The target is a Burkholderiaceae tail assembly chaperone E/41/14-like protein.

Target sequence: MSQSEEKVITLDVPLSLGDALKYESIMLREPTVDELDRSTQTAGSIYAVNAALISMVSSIPLTLIRKLGKTKYEEAVAYLKGFDWTPPKDDAKAPVKTVVLKKPITLNGDNRTYDSIALSEPTVEQLDQSAQVEGTAYACNAELISLVSGVPLAVVRKMGKSSYEEATAFLSGFTWAPPQSGETSETGAPTLPTSSDGDLTPSAA

Starting minibinder, the first reference: QSFIKRLKKRFRRFFMFEFARLQSGDFDEEKAFERLSAGFTPEQRRRFRRELREMVRKYRSGEMDSHELEAKYKNLQ

Here is the predicted structure of the unmutated complex.
Amino acid sequence: MSQSEEKVITLDVPLSLGDALKYESIMLREPTVDELDRSTQTAGSIYAVNAALISMVSSIPLTLIRKLGKTKYEEAVAYLKGFDWTPPKDDAKAPVKTVVLKKPITLNGDNRTYDSIALSEPTVEQLDQSAQVEGTAYACNAELISLVSGVPLAVVRKMGKSSYEEATAFLSGFTWAPPQSGETSETGAPTLPTSSDGDLTPSAA
Amino acid sequence: QSFIKRLKKRFRRFFMFEFARLQSGDFDEEKAFERLSAGFTPEQRRRFRRELREMVRKYRSGEMDSHELEAKYKNLQ
């Protein structure tokens, strides 16, 4: 089940700023990691945060998006929420993963095009470096994806929400749980536990 | 003041390291709480447990998505 690549919301009353800017519709697409990160930093209520995201995705000025009626705002938010990644059934843990990008990404001044992100288990150094990034979890996880994959951070920050969630789900799946009485894995255990007692647990600071 | 800063950092770590398990349905709230509440006093642990439980409830019910929850806990007072 996939979300449509684009959505057009036709407005009952156009949004306008003077005579030069007039918007009769809102065009939306999947938000990028960069847009999610920046909108999350918006002060105010959830309405302010979501308005900032709609503005960034639609390229319509925020002051105009803040004038949307509630029903059109809710329609926009519902569409943007639909870019969740859903893990496949019976998704066995693999040591590596390739996240295929829905749209290839090219950086300005570089002829290289990125169409996939190759991931493996993060090292302690990579986890430490990513956790030191200031900002949101989007910023920290974008750094981790970049460190693990070797893909430039600018490219990672252009990933769509669903690809980002696929990547972070894989990276956070490398956890060790101590054996429990009564939950013994018999024959065919695929991996040995790590010696670490807990990965990525928060510490003071 | 400094507790609120620490609480925000613990929710950031939750979104970094635990949230994918919540999305996939193999989330163990008690284990996540124990990992994330290290170094808190008993009063601080009680506050953190309430906030974590409420966040999980809002996500599972569909009241808030991940983007909205991140924003809420970044602006926690």

Every structure and effect on binding here is a computed guess, presumably reasonable but not measured.

Q: Is predicted binding better after the binder mutations Ser24Tyr + Asn75Asp, or not?

A: Not better; about unchanged. In helix 1, Ser24 only grazes target Pro87, whereas tyrosine lies against target Trp85, Pro87 and Ala169 and hydrogen-bonds to Glu165 and the Trp85 backbone. Position 75 stays on the fringe of the interface. The binder shifts, and the added contacts bring no clear benefit, so neither mutation is kept.

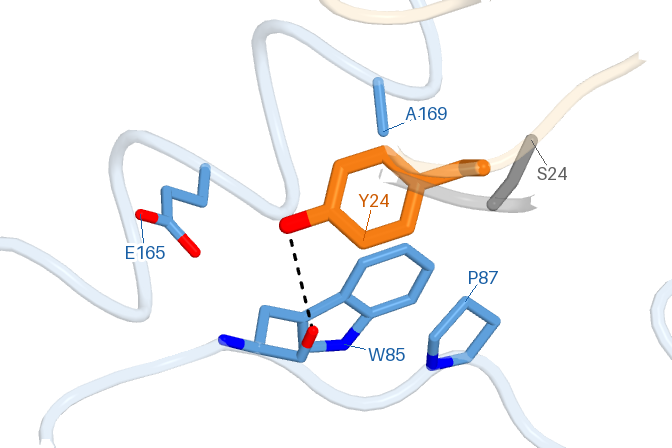
Ser24Tyr, with the old side chain in gray, the new one in orange, and target Trp85, Pro87, Glu165 and Ala169 in blue. The close-ups each come from a single predicted structure, whose polar contacts are dashed; only those that persist from model to model count as bonds in the text.

Q: Might the Asp65Ser mutant be expected to bind the target more poorly?

A: Yes, far poorer binding is expected. Asp65, in the loop before helix 4, rests against target Lys81. With serine, the binder cannot be placed reliably on the target. Losing a negative charge beside that lysine is a plausible cause.

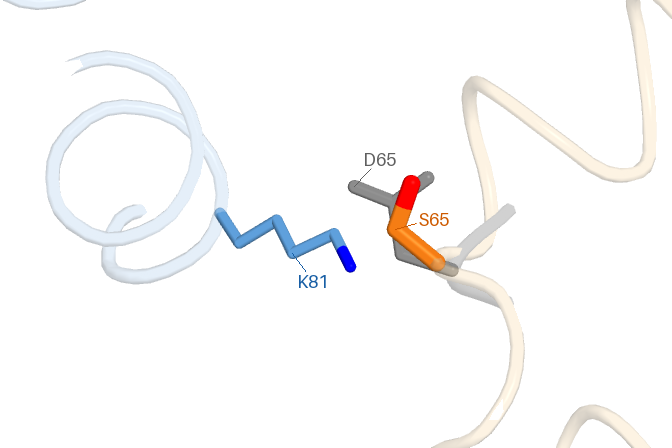
Asp65Ser, overlaid on the reference pose beside target Lys81.

Q: Leu36Ala: good idea or bad idea for binding?

A: Neither, really. Predicted binding holds steady, and the reference stays. The binder's Leu36 sits in helix 2 and makes no lasting contact with the target, nor does alanine, so there is apparently little to lose directly at the interface.

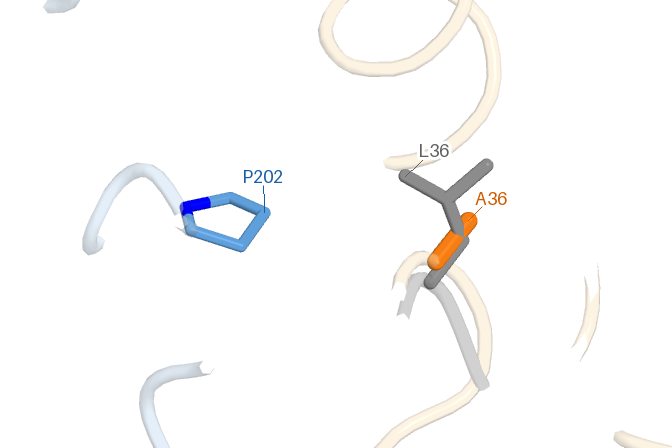
The binder's Leu36Ala, shown with target Pro202.

Q: Would the His67Arg + Glu70Asn mutant outcompete the reference for the target?

A: No, it is predicted to lose by a wide margin. Both positions lie in helix 4. His67 nestles against target Leu36 and Leu53 and hydrogen-bonds to Ser39, while the binder's Glu70 leans on target Ala137 and Tyr138. The mutant has no dependable bound arrangement. A long, charged arginine may fit badly in histidine's partly hydrophobic site, but the two mutations cannot be judged separately.

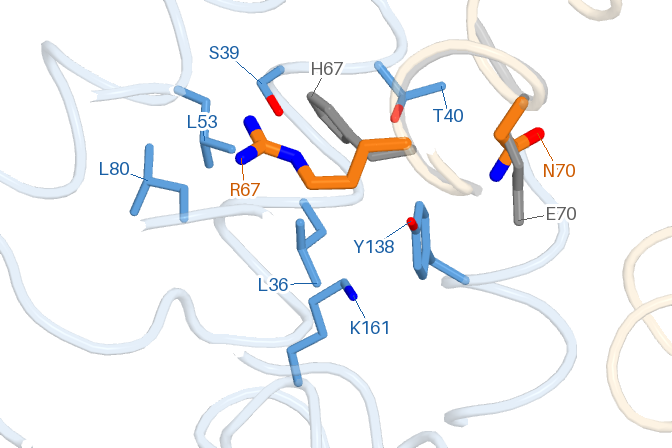
His67Arg + Glu70Asn, overlaid on the reference pose near target Leu36, Ser39, Leu53 and Tyr138.

Q: Is binding better after Ala71Asp, or not?

A: Not. It is predicted to be much worse. Ala71, in helix 4, tucks its methyl group against target Thr40 and Val49, and no convincing complex emerges with aspartate. The likely trouble is forcing a larger, charged group into a snug, largely nonpolar spot.

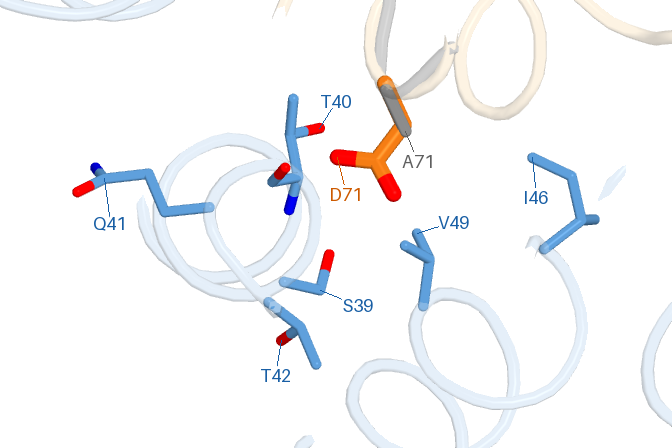
Ala71Asp, overlaid on the reference pose among target Thr40, Ile46 and Val49.

Q: Might the Ala38Ser mutant be expected to bind more poorly?

A: No; predicted binding is similar, and the mutation is not kept. Alanine in this binder loop just brushes target Pro202, and serine just brushes target Asp197. Exchanging small side chains at so marginal a contact seems to matter little.

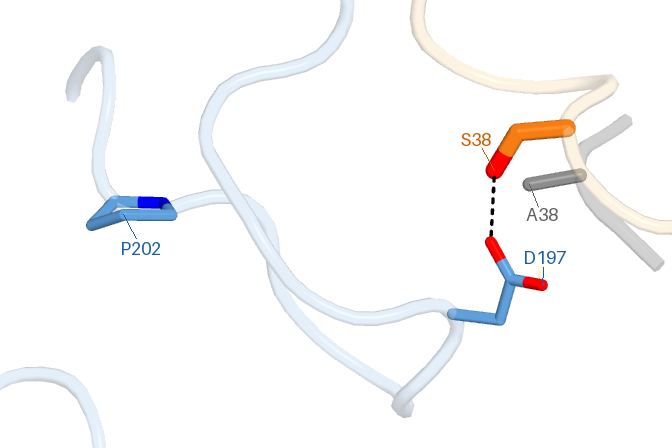
Ala38Ser, shown with target Asp197 and Pro202.

Q: How about Asp65Asn: good idea or bad idea?

A: Bad idea; predicted binding drops sharply. Where aspartate lies against target Lys81, asparagine leaves the binder's placement uncertain. The two side chains are nearly the same size and shape, which suggests that the charged carboxylate is what matters.

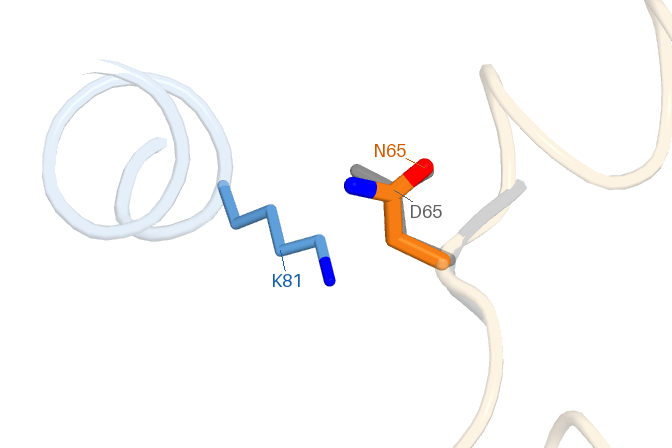
Asp65Asn, overlaid on the reference pose beside target Lys81.

Q: Would the Glu70Gln mutant outcompete the reference?

A: Yes, the prediction is that it would. Glutamate touches target Ala137 and Tyr138, while glutamine keeps only Tyr138. The binder shifts, and its Gln23 gains a hydrogen bond to the backbone of target Trp85. A neutral amide of the same length may be easier than a charge to shelter beside these uncharged residues. This mutant becomes the reference.

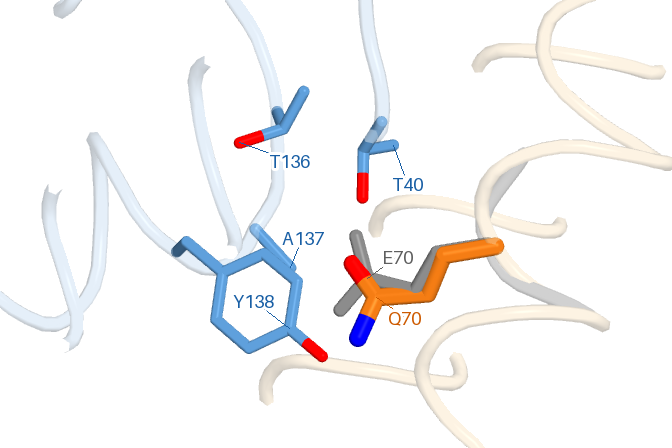
Glu70Gln, shown with target Thr40, Thr136, Ala137 and Tyr138.

Q: Is binding better after Arg12Lys, or not?

A: Not better; it is modelled as about the same. From helix 1, Arg12 hydrogen-bonds to the backbone of target Ala131, Val133 and Gly135 and lies along Thr136, Ala137 and Cys140. Lysine retains only the bonds to Val133 and Gly135, and the binder's Gln23 loses its bond to target Trp85. A long, positive hydrogen-bond donor may be enough here. The reference keeps arginine.

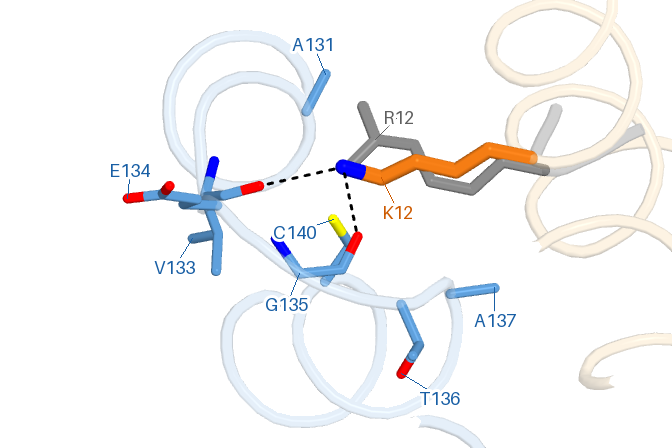
Arg12Lys, shown with target Ala131, Val133, Gly135 and Cys140.

Q: Might Leu36Ala be expected to weaken binding now that the reference carries Glu70Gln?

A: Yes, this time poorer binding is expected. Neither side chain at binder position 36 holds on to the target, yet Arg12 loses its contact with target Ala137, and Gln23 its bond to target Trp85. The effect appears indirect, perhaps through the binder's own packing. A mutation that looks harmless in one background can be costly in another.

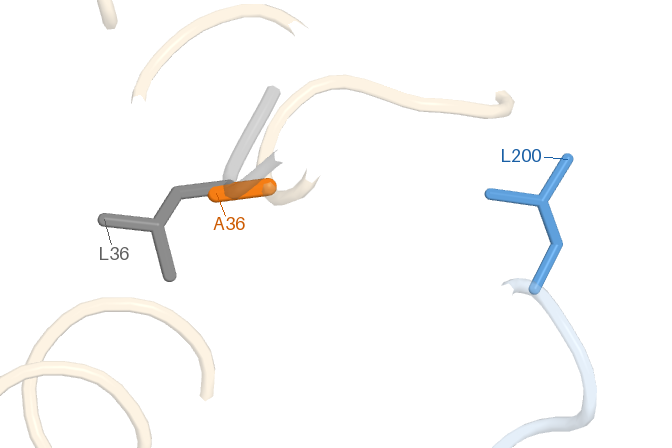
The binder's Leu36Ala, shown with target Leu200.

Q: Glu18Phe: good idea or bad idea for binding?

A: Bad idea; computed binding drops. Neither residue at this helix 1 position engages the target consistently, but the binder moves. Its Met16 trades target Ala137 for Asn141, and its Phe17 reaches target Leu127. Meanwhile Gln23 loses its hydrogen bond to target Glu165, and Lys74 its contact with target Thr136. The losses may outweigh the gains, though the contacts do not explain the movement.

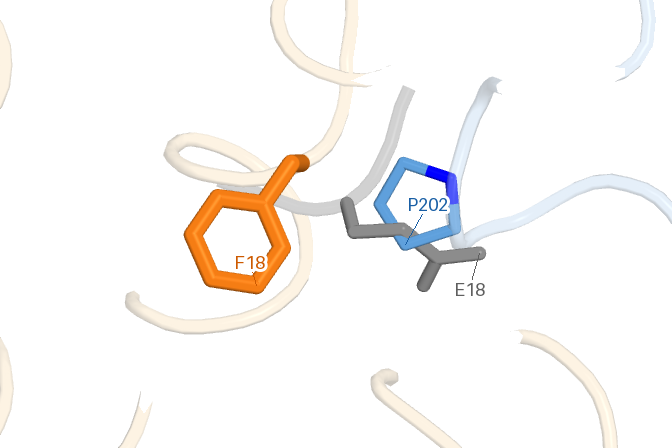
Glu18Phe, shown with target Pro202.

Q: Would the Arg12Leu + Met64Val mutant outcompete the reference?

A: No, it would be expected to lose. Leu12 still lies against target Thr136, Ala137 and Cys140, but its side chain cannot make arginine's hydrogen bonds to the target backbone. In the loop, Met64 rests on target Ile46, whereas the shorter valine only skims target Lys81. Other contacts rearrange, including loss of the bond from the binder's Glu63 backbone to that lysine. Either mutation, or both, could be responsible.

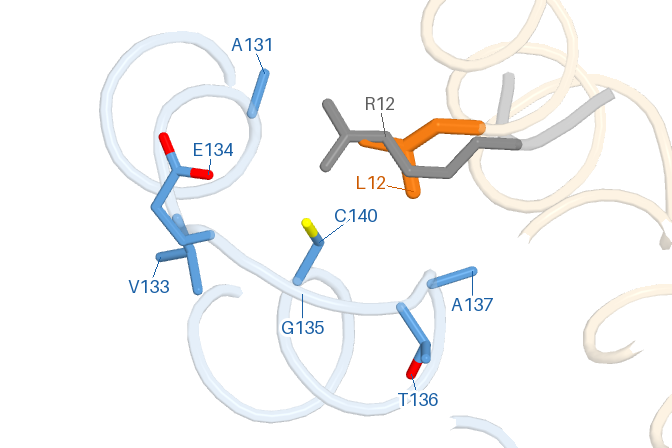
Arg12Leu, shown with target Ala131, Val133, Gly135, Thr136, Ala137 and Cys140.

Q: Is binding better after Asp65Glu, or not?

A: Not. The prediction is far worse, with no trustworthy placement of the binder. Glutamate preserves the charge that Asp65 holds beside target Lys81 but carries it one carbon farther out. Together with serine and asparagine, this suggests that the position needs both aspartate's charge and its short reach.

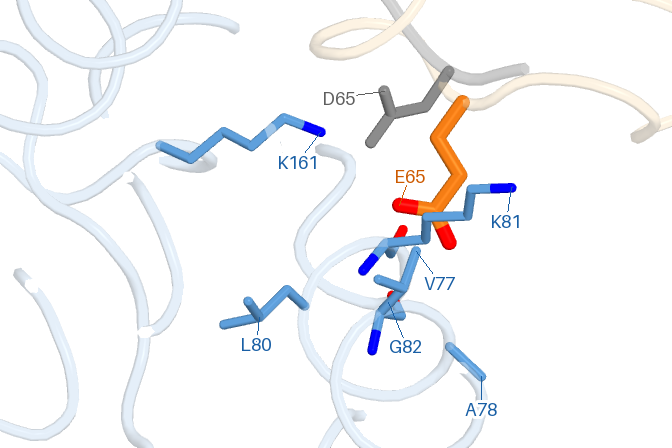
Asp65Glu, overlaid on the reference pose near target Val77, Lys81 and Lys161.

Q: Might the Phe17His + Lys74Tyr mutant be expected to bind more poorly?

A: No; it is predicted to bind far better. In helix 4, Lys74 touches target Gln41 and Thr136, and tyrosine keeps both while adding Thr40 and Gly135. The binder shifts, and its Asn75 gains a hydrogen bond to the backbone of target Thr40. Position 17, in helix 1, makes only glancing contact before and after. A broad ring bridging two stretches of the target is a tempting explanation, but neither mutation is tested alone. Both enter the reference.

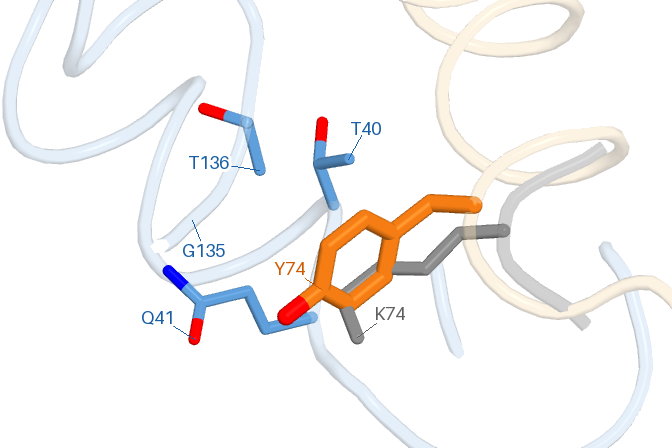
Lys74Tyr, shown with target Thr40, Gln41, Gly135 and Thr136.

Q: And Arg13Leu + Gln70Pro: good idea or bad idea?

A: Bad idea; modelled binding falls steeply. Arg13, in helix 1, hardly reaches target Asp199, while Gln70 both rests on target Tyr138 and hydrogen-bonds to it. The mutant settles into no credible complex. Proline lacks glutamine's side-chain amide and tends to break helices, so it is the likelier culprit, although Arg13Leu may contribute.

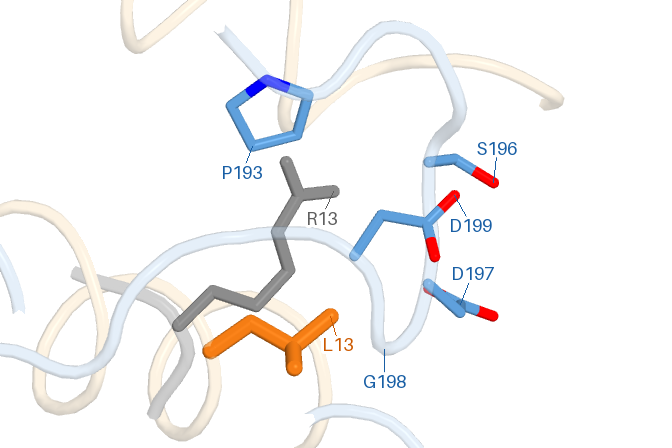
Arg13Leu, shown with target Pro193, Asp197 and Asp199.

Q: Would the Glu68Asn mutant outcompete the reference?

A: Plausibly not; they look evenly matched in the prediction. In helix 4, Glu68 touches target Ile46, hydrogen-bonds to Asn50 and forms a salt bridge with Lys81. Asparagine keeps the first two interactions but not the salt bridge, and the binder's Asp65 also loses one with target Lys161. The charge at position 68 therefore seems dispensable, though the reference retains glutamate.

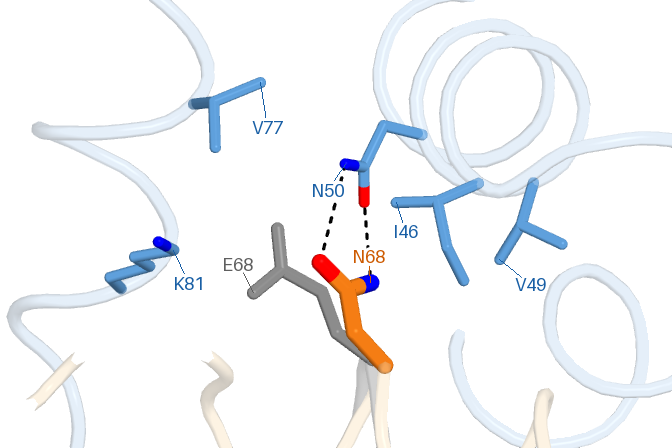
Glu68Asn, shown with target Ile46, Asn50 and Lys81.

The best design carries Phe17His + Glu70Gln + Lys74Tyr. Its interface is modelled with confidence, and it is predicted to bind far better than the starting binder.

Its sequence: QSFIKRLKKRFRRFFMHEFARLQSGDFDEEKAFERLSAGFTPEQRRRFRRELREMVRKYRSGEMDSHELQAKYYNLQ

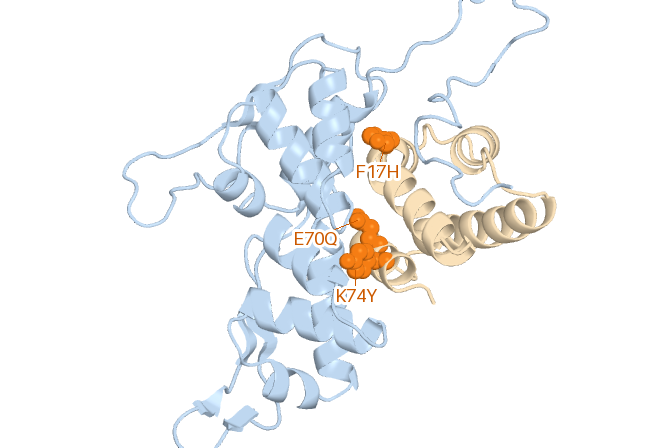
The whole final complex, with the target in pale blue, the binder in pale orange, and the Phe17His, Glu70Gln and Lys74Tyr side chains as orange spheres.

The predictions favor a binder that holds this target with helix 4, the loop before it, and helix 1. In the loop they favor aspartate specifically at position 65, near target Lys81 and Lys161. Along helix 4 they favor a small nonpolar residue at 71, against target Thr40 and Val49, and glutamine over glutamate at 70, beside target Tyr138. Position 68 can bond to target Asn50 with or without a charge. Histidine at 67, methionine at 64 and tyrosine at 74 (with histidine at 17) also look favorable, though the evidence comes only from paired mutations. In helix 1, position 12 appears to need a positive hydrogen-bond donor, arginine or lysine, for the backbone of target Val133 and Gly135.

The predictions argue against changing the charge or length of Asp65, putting aspartate at 71, and probably placing proline within helix 4. They also discourage treating positions outside the interface as free to change, since phenylalanine at 18 and alanine at 36 can each weaken predicted binding without any lasting contact with the target.